Q: A tryptophan sits among the strands of this site on nicotinic acid mononucleotide adenyltransferase from Algibacter. The target sequence, possibly a single domain, is: MKNILIIAIALFTSITFAQKEKSLTLNKETNQIDAIYYHDNGEVSQTGAFTADGKLDGKWVSFDEAGEKTTVAYYKEGKKVGKWIHFIDGKKKVVNYENNVASL

The starting binder is a 124-residue nanobody: EVQLVESGGGLVQPGGSLRLSCAASGFEFDAFAMSWVRQAPGKGLEWVAVIGPSNGDTDYVDSVKGRFTISRDNAKKSLYLQMNSLRAEDTAVYYCARLQDPAALDGSDGDVVRGQGTLVTVSS

Co-folded model of the target and the binder:
């Protein structure tokens, strides 16, 4: 709710919106686009896949600049689904989604 | 309003060339990966090519490698597809698409953006 902006801002203090290279590969086996995103320091920031038309799909994993997981997320056709795990200071916070709607 | 408008399609003979353009507006174009997808008559969507926010990170479906080149001009907010050595099986409606931003964990950029398409017909 009102703390979502605070959490997002705090979690992304080192993120820049300058042009960043991404590794995008068409995957014939899954009929998807595999993606690896990078922090400014060159470490992996996110991995996952897109449908052919660019919708987030399947398991997405986010990492901090030290390489530690920060989020394990699931998408289906661009919408948040399933059990999401947020890692904050070594603790897990779980949010369950159904079509972008949290159902905790 | 986020918009993508494709142009440059048409009728061309086998072995010919076309250059497709996609004009983007209403978003920070240089922050997003972009793709060309196509739909042949009676078929589903097929990826053709993908490009990262710069011109350096590209990939292509095998059937177009060496014939098609995806590129972008971030200053003009435009995406391009140069299509050479066209074949009959390249006949399709071609769409410009913006990939969703996975960093938007609050769902702020959840809409898939795809233009209306431009028809390419390769026929003698």
């Amino acid at each position: 709710m009102k703390n979502i902006l605070i959490i997002a801002i705090a979690l992304f203090t080192s993120i820049t919106f300058a042009q960043k290279e991404k590794s995008l590969t068409l995957n014939k086996e899954t009929n998807q686009i595999d993606a690896i995103y990078y922090h400014d320091n060159g470490e992996v920031s996110q991995t996952g896949a897109f449908t052919a038309d660019g919708k987030l799909d399947g398991k997405w994993v986010s990492f901090d600049e030290a390489g530690e997981k920060t989020t394990v997320a699931y998408y289906k056709e661009g919408k948040k689904v399933g059990k999401w795990i947020h890692f904050i200071d070594g603790k897990k916070k779980v949010v369950n989604y159904e079509n972008n709607v949290a159902s905790l | 309003e986020v918009q993508l408008v494709e142009s440059g399609g048409g009728l061309v003979q086998p072995g010919g060339s076309l250059r497709l353009s996609c004009a983007a507006s209403g978003f920070e174009f240089d922050a997003f990966a972009m793709s060309w997808v196509r739909q042949a008559p009676g078929k589903g969507l097929e990826w053709v090519a993908v490009i990262g926010p710069s011109n350096g990170d590209t990939d292509y479906v095998d059937s177009v490698k060496g014939r098609f080149t995806i590129s972008r001009d971030n200053a003009k907010k435009s995406l391009y597809l140069q299509m050479n050595s066209l074949r009959a099986e390249d006949t399709a409606v071609y769409y410009c698409a913006r990939l969703q931003d996975p960093a938007a964990l609050d769902g702020s950029d959840g809409d898939v953006v795809r233009g209306q398409g431009t028809l390419v017909t390769v026929s003698s």

How do they meet?

A: Numbering sequentially along each chain, binder Pro102 in CDR3 rests against that tryptophan, target Trp60. Nearby, binder Leu99 and Gln100 meet the target's Phe50 and the loop around its Gly54. CDR2 and the framework also make contact. Every structure and binding outcome here is computed, not measured. Each candidate is compared with the reference, the best design so far.

Q: What does p.Leu99Glu/p.Gly107Arg do to the binder?

A: Computed binding goes down sharply. Leu99 lies against target Leu24, Phe50 and Gly54, while Gly107 only grazes target Lys80. The candidate cannot be placed reliably, so its contacts are unknown. Burying a charge in that nonpolar patch is plausibly costly, though neither substitution is isolated.

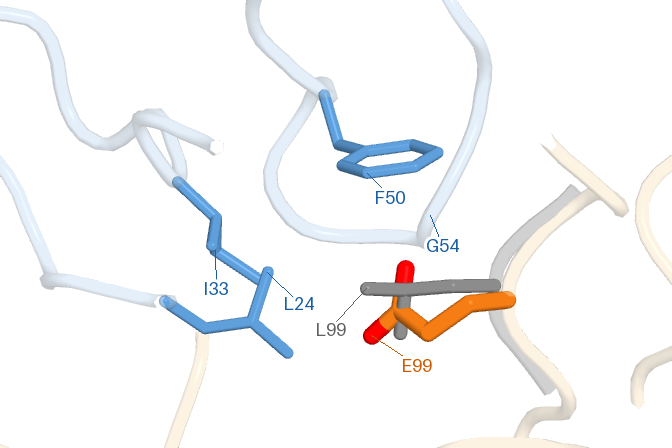
Position 99 in p.Leu99Glu, with the old side chain gray, the new one orange, and target Leu24, Ile33, Phe50 and Gly54 blue. These views use one predicted model apiece and draw its polar contacts as dashes; the text follows the consensus of the predictions, so the two can differ.

Q: And p.Arg98Glu/p.Gly107His?

A: Predicted affinity holds about level, so the start remains the reference. With either charge, residue 98 only skims target Asp53 and Gly54. His107 reaches target Leu56, while binder Gln100 loses its hydrogen bond to target Gly78, changes that may offset each other.

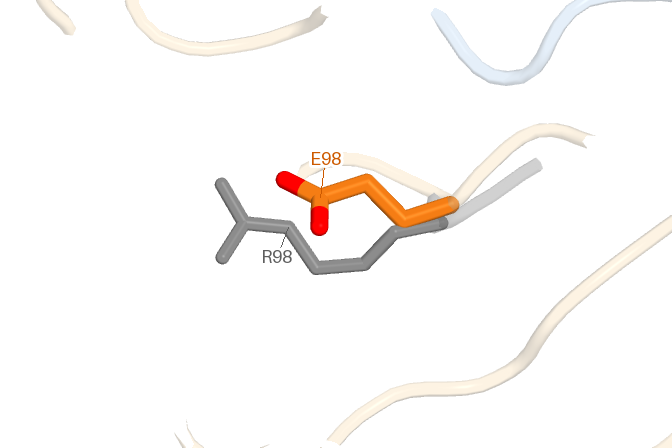
The p.Arg98Glu substitution, with no target residue near enough to draw.

Q: How does p.Asp57Ser/p.Gln100Tyr fare?

A: The modelled interaction gets weaker. Both original residues hydrogen-bond to the target backbone, Asp57 at Ser23 and Leu24, and Gln100 at Leu56 and Gly78. A shorter serine and a bulkier tyrosine may fail to reproduce those bonds, but there is no dependable structure to check.

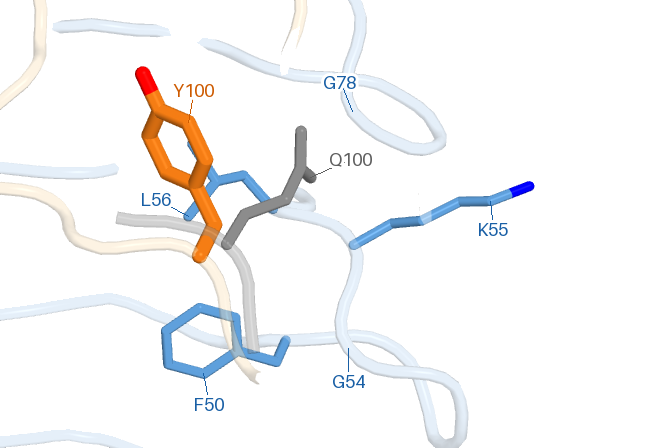
The p.Gln100Tyr substitution beside target Gly54, Lys55, Leu56 and Gly78.

Q: What about p.Leu99Asn alone?

A: It is predicted to be harmful. No trustworthy arrangement emerges for the candidate. Asparagine is close to leucine in size but polar, which suggests that target Leu24 and Phe50 want a hydrophobic partner.

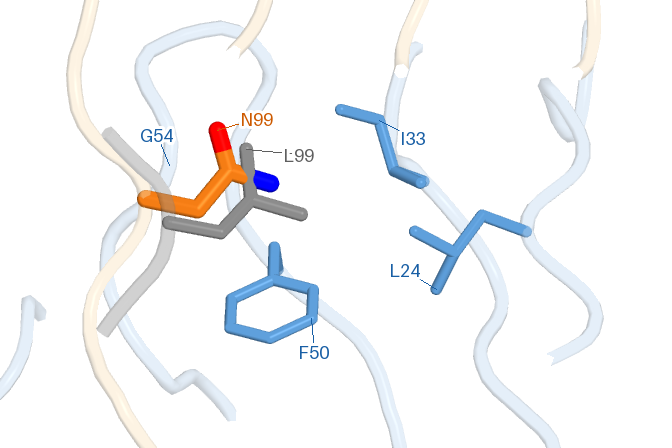
The p.Leu99Asn substitution among target Leu24, Ile33, Phe50 and Gly54.

Q: What happens with p.Val112Glu?

A: Computed binding is essentially unchanged, and the substitution is not kept. Glutamate leans on target Lys55 as valine does, without forming a salt bridge. Elsewhere, binder Asp62 stops packing against target Lys28.

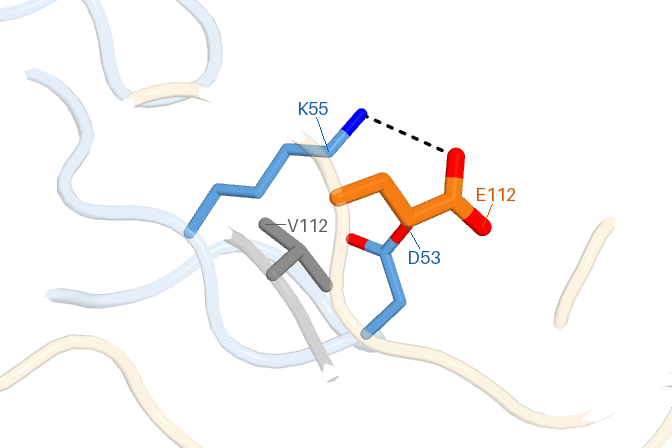
The p.Val112Glu substitution near target Asp53 and Lys55.

Q: And p.Gln100Glu/p.Ala103Pro?

A: Predicted affinity falls. Gln100 bonds to the backbone of target Leu56 and Gly78, whereas Ala103 merely brushes target Gln46. Glutamate lacks glutamine's side-chain hydrogen-bond donor, and proline constrains the loop. Either could matter, and the candidate's position is too uncertain to tell.

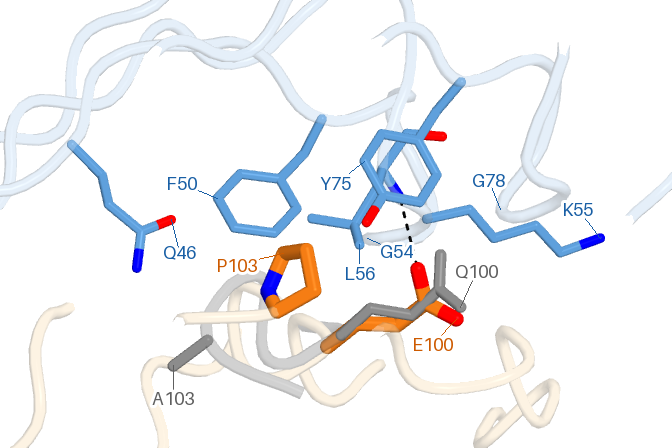
The p.Gln100Glu/p.Ala103Pro pair with target Gln46, Gly54, Leu56 and Gly78.

Q: What comes of p.Ala33Tyr/p.Leu99Ile?

A: Computed binding goes up, and this candidate becomes the reference. In CDR1, Ala33 scarcely reaches target Lys22 and Leu24, but tyrosine lies against both. Ile99 gives up target Leu24 while retaining Phe50 and Gly54, so the ring may cover what isoleucine vacates. Binder Val37 gains a contact with target Asp53, while binder Val50, Pro53 and Asp62 lose packing. The credit belongs to the pair.

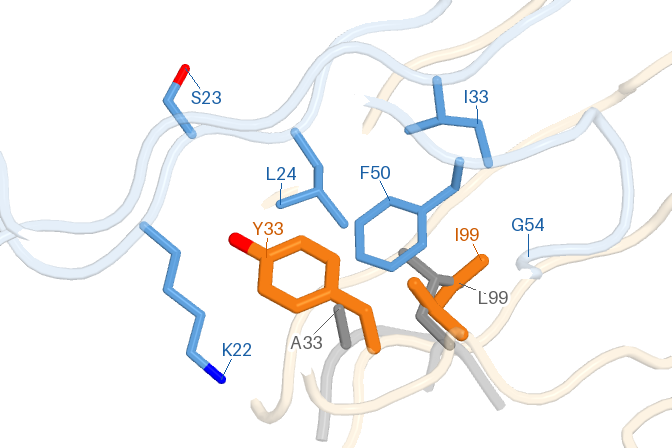
The p.Ala33Tyr/p.Leu99Ile pair with target Lys22, Leu24, Phe50 and Gly54.

Q: On that reference, what does p.Ala103Glu do?

A: It is predicted to be harmless, but is not adopted. Alanine has no stable contact here, and glutamate only grazes target Gln46, consistent with a position at the interface's edge.

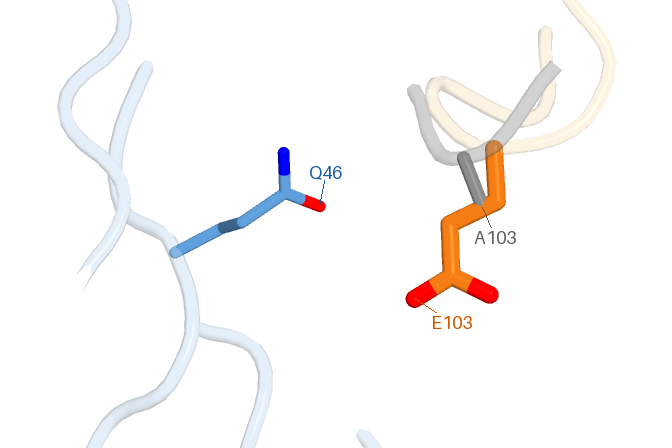
The p.Ala103Glu substitution beside target Gln46.

Q: How about p.Gln100Tyr/p.Val112Ala?

A: The modelled interaction weakens. Tyr100 keeps the backbone-to-backbone bond with target Gly54 and packs against target Phe50 and Leu56, but the hydrogen bonds to Leu56 and Gly78 disappear. That loss is the likeliest cause, although other contacts shift too. Ala112 meets target Gly54 and Lys55, binder Val113 leaves that lysine, and binder Asp101 gains a salt bridge with target Lys22.

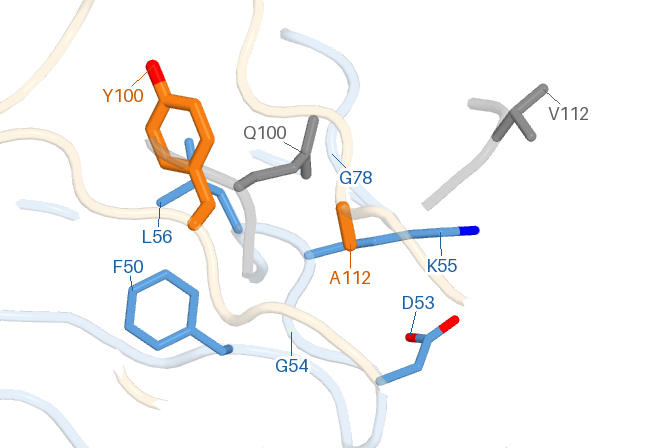
The p.Gln100Tyr/p.Val112Ala pair with target Phe50, Gly54, Lys55, Leu56 and Gly78.

Q: And p.Arg98Tyr/p.Leu105Asp?

A: Predicted affinity hardly moves, and the reference stands. Residue 98 still only skims target Asp53 and Gly54. Position 105 trades packing against target Tyr75 for a faint touch on target Lys80, so the leucine appears dispensable.

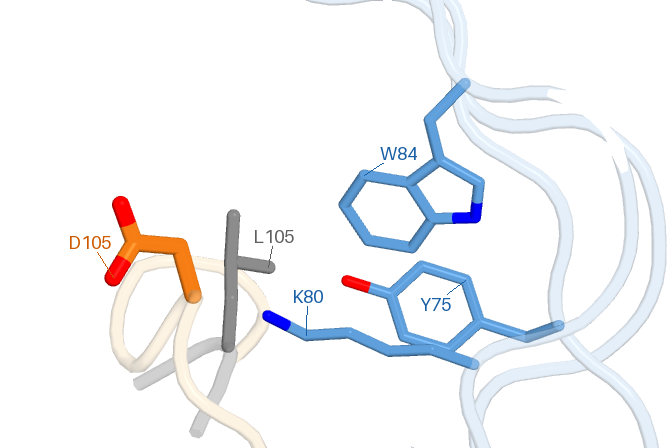
The p.Leu105Asp substitution near target Tyr75, Lys80 and Trp84.

Q: What does p.Ala103Glu/p.Val112Ala give?

A: Predicted affinity rises, and both substitutions enter the reference. Val112 has no stable contact beforehand, whereas Ala112 settles against target Lys55 as binder Gln100 and Val113 leave it. Glu103 again just brushes target Gln46. Since p.Ala103Glu alone is neutral, the gain seems to need Ala112, perhaps for its smaller size, by itself or together with Glu103.

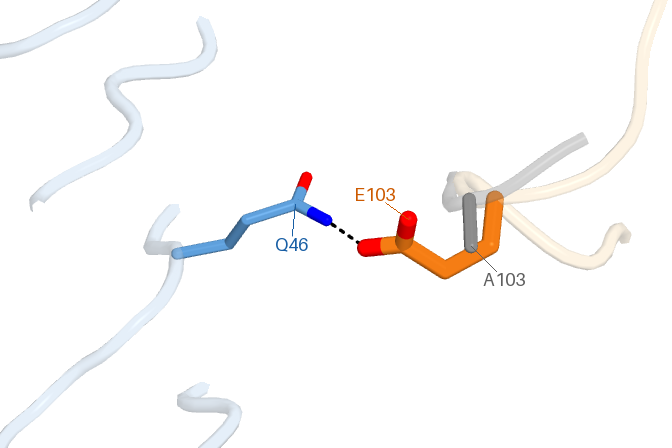
The p.Ala103Glu substitution with target Gln46.

Q: What about p.Pro102Met/p.Asp106Lys?

A: Computed binding goes down. Met102 keeps target Leu56 and Trp60 but loses Tyr37. Reversing the charge at 106 removes a salt bridge with target Lys80, and binder Gln100 also loses its bond to target Gly78. Any of these losses could contribute.

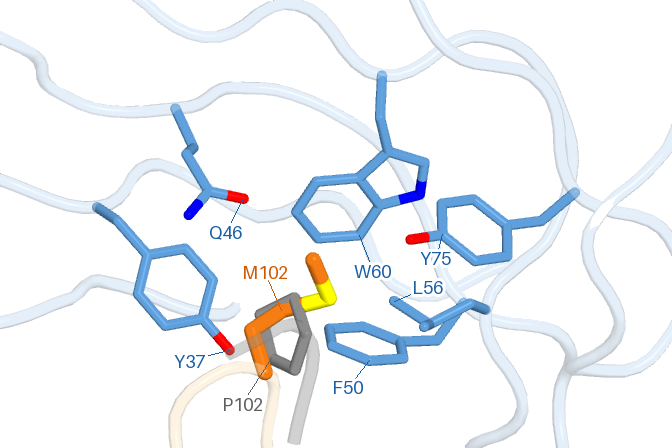
The p.Pro102Met substitution among target Tyr37, Phe50, Leu56 and Trp60.

Q: And p.Leu105Lys?

A: This one is predicted to be helpful and is carried forward. Neither leucine nor lysine touches the target consistently in this design, so the contacts do not explain the gain.

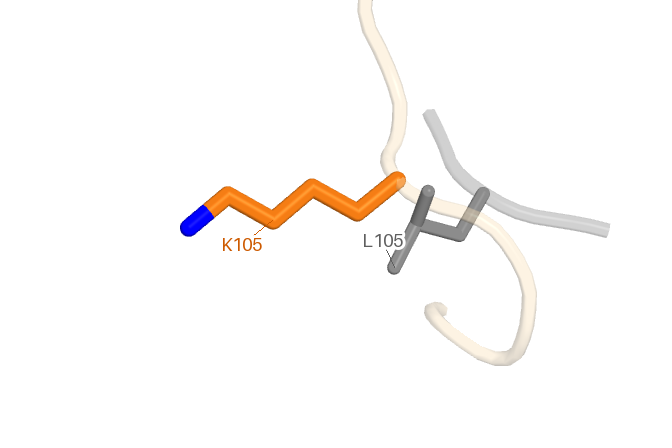
The p.Leu105Lys substitution, with no target residue close enough to show.

Q: How does p.Asp106Gly turn out?

A: The modelled interaction gets weaker. Glycine loses the salt bridge to target Lys80 and makes no lasting contact, although binder Pro102 picks up target Gln46. This single substitution suggests that the charge pair matters, though glycine may also loosen the loop.

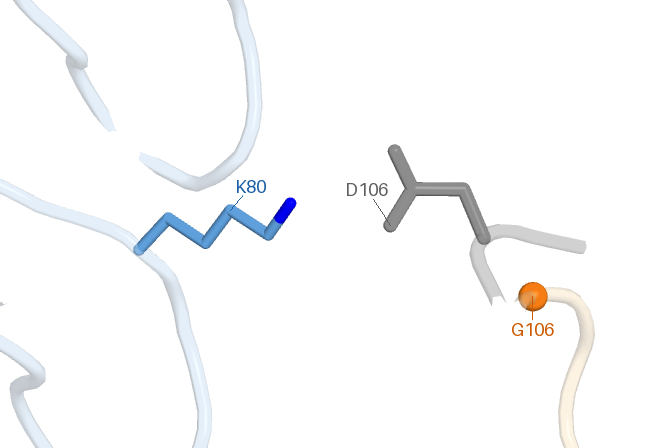
The p.Asp106Gly substitution beside target Lys80.

Q: What is the effect of p.Pro102Ala?

A: Predicted affinity falls. Proline's ring nestles among target Tyr37, Phe50, Leu56 and Trp60, while alanine reaches only Tyr37 and Trp60, probably underfilling this hydrophobic pocket. Binder Glu103 gains a salt bridge to target Lys22 and contact with target Tyr37, evidently without making up the difference.

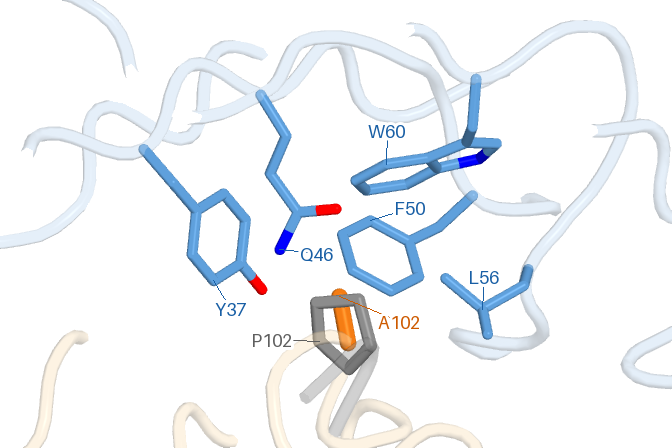
The p.Pro102Ala substitution among target Tyr37, Phe50, Leu56 and Trp60.

Q: And p.Gln100Pro/p.Glu103Pro?

A: Computed binding goes down a long way. Proline has neither a backbone NH nor a side-chain amide, and position 100 loses its hydrogen bonds to target Gly54, Leu56 and Gly78. Pro103 bonds through its backbone to target Gln46 and meets target Leu56, Trp60 and Tyr75. Meanwhile, binder Pro102 leaves target Leu56 and binder Asp106 loses its salt bridge. Despite new contacts elsewhere, the loop appears to settle less favorably.

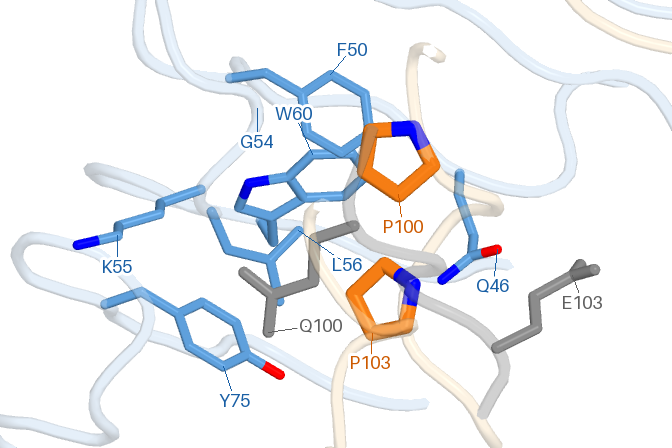
The p.Gln100Pro/p.Glu103Pro pair with target Gln46, Gly54, Leu56, Trp60 and Gly78.

Q: What does p.Asp57Asn/p.Pro102Tyr do?

A: The modelled interaction becomes much weaker. Asp57 by now only grazes target Lys22, and Asn57 hydrogen-bonds to target Glu21. Tyr102 keeps target Tyr37, Leu56 and Trp60 and adds Gln46 and Tyr75, but loses Phe50. Tyrosine may fit the pocket poorly, though it is not isolated and the contacts alone do not explain so large a drop.

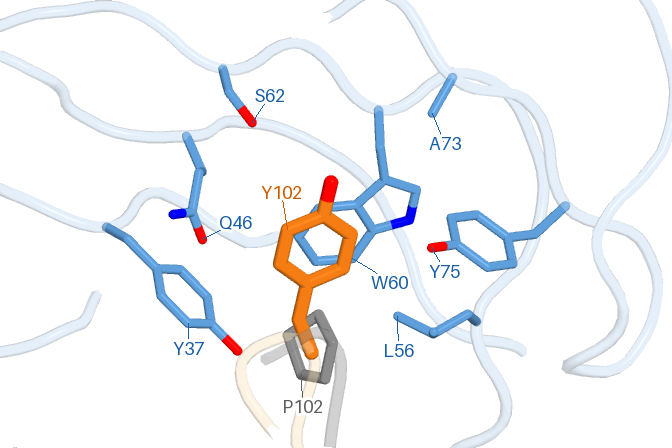
The p.Pro102Tyr substitution among target Tyr37, Gln46, Leu56, Trp60 and Tyr75.

Q: Which design comes out best overall?

A: The one carrying p.Ala33Tyr/p.Leu99Ile/p.Ala103Glu/p.Leu105Lys/p.Val112Ala. Its computed binding is far above the start's, with moderate confidence in the modelled interface. Its sequence is: EVQLVESGGGLVQPGGSLRLSCAASGFEFDAFYMSWVRQAPGKGLEWVAVIGPSNGDTDYVDSVKGRFTISRDNAKKSLYLQMNSLRAEDTAVYYCARIQDPEAKDGSDGDAVRGQGTLVTVSS

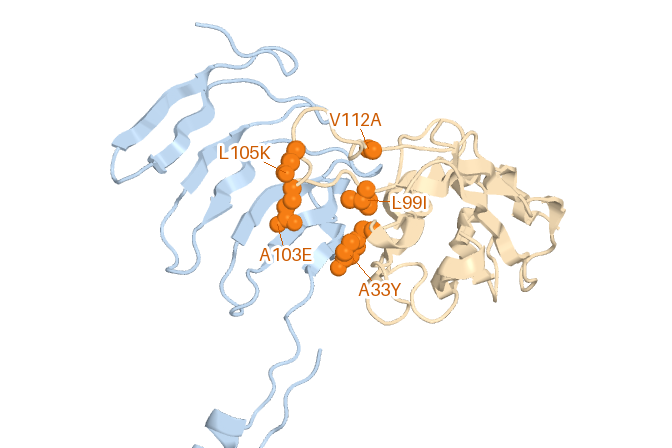
The whole complex, with the target pale blue, the binder pale orange and side chains that differ from the start as orange spheres.

Q: What does this target want from a binder?

A: The predictions favor a CDR3 with a hydrophobic side chain at 99 against target Phe50, glutamine at 100 bonding to the target's loop backbone, and a compact proline at 102 in the pocket around target Trp60. They also favor aspartate at 106 opposite target Lys80.

Tyrosine at 33, over target Lys22 and Leu24, and alanine at 112, against target Lys55, are each favored as part of a pair. The framework contributes contacts that no substitution probes directly, including binder Trp47 on target Leu26, Ile33 and Ala52, and binder Arg114 paired with target Asp53. Binder positions 98 and 105 tolerate change, with lysine preferred at 105 for no evident reason.

The predictions argue against making 99 polar, replacing Gln100, shrinking or enlarging Pro102, and removing the negative charge at 106, even when new contacts appear in exchange.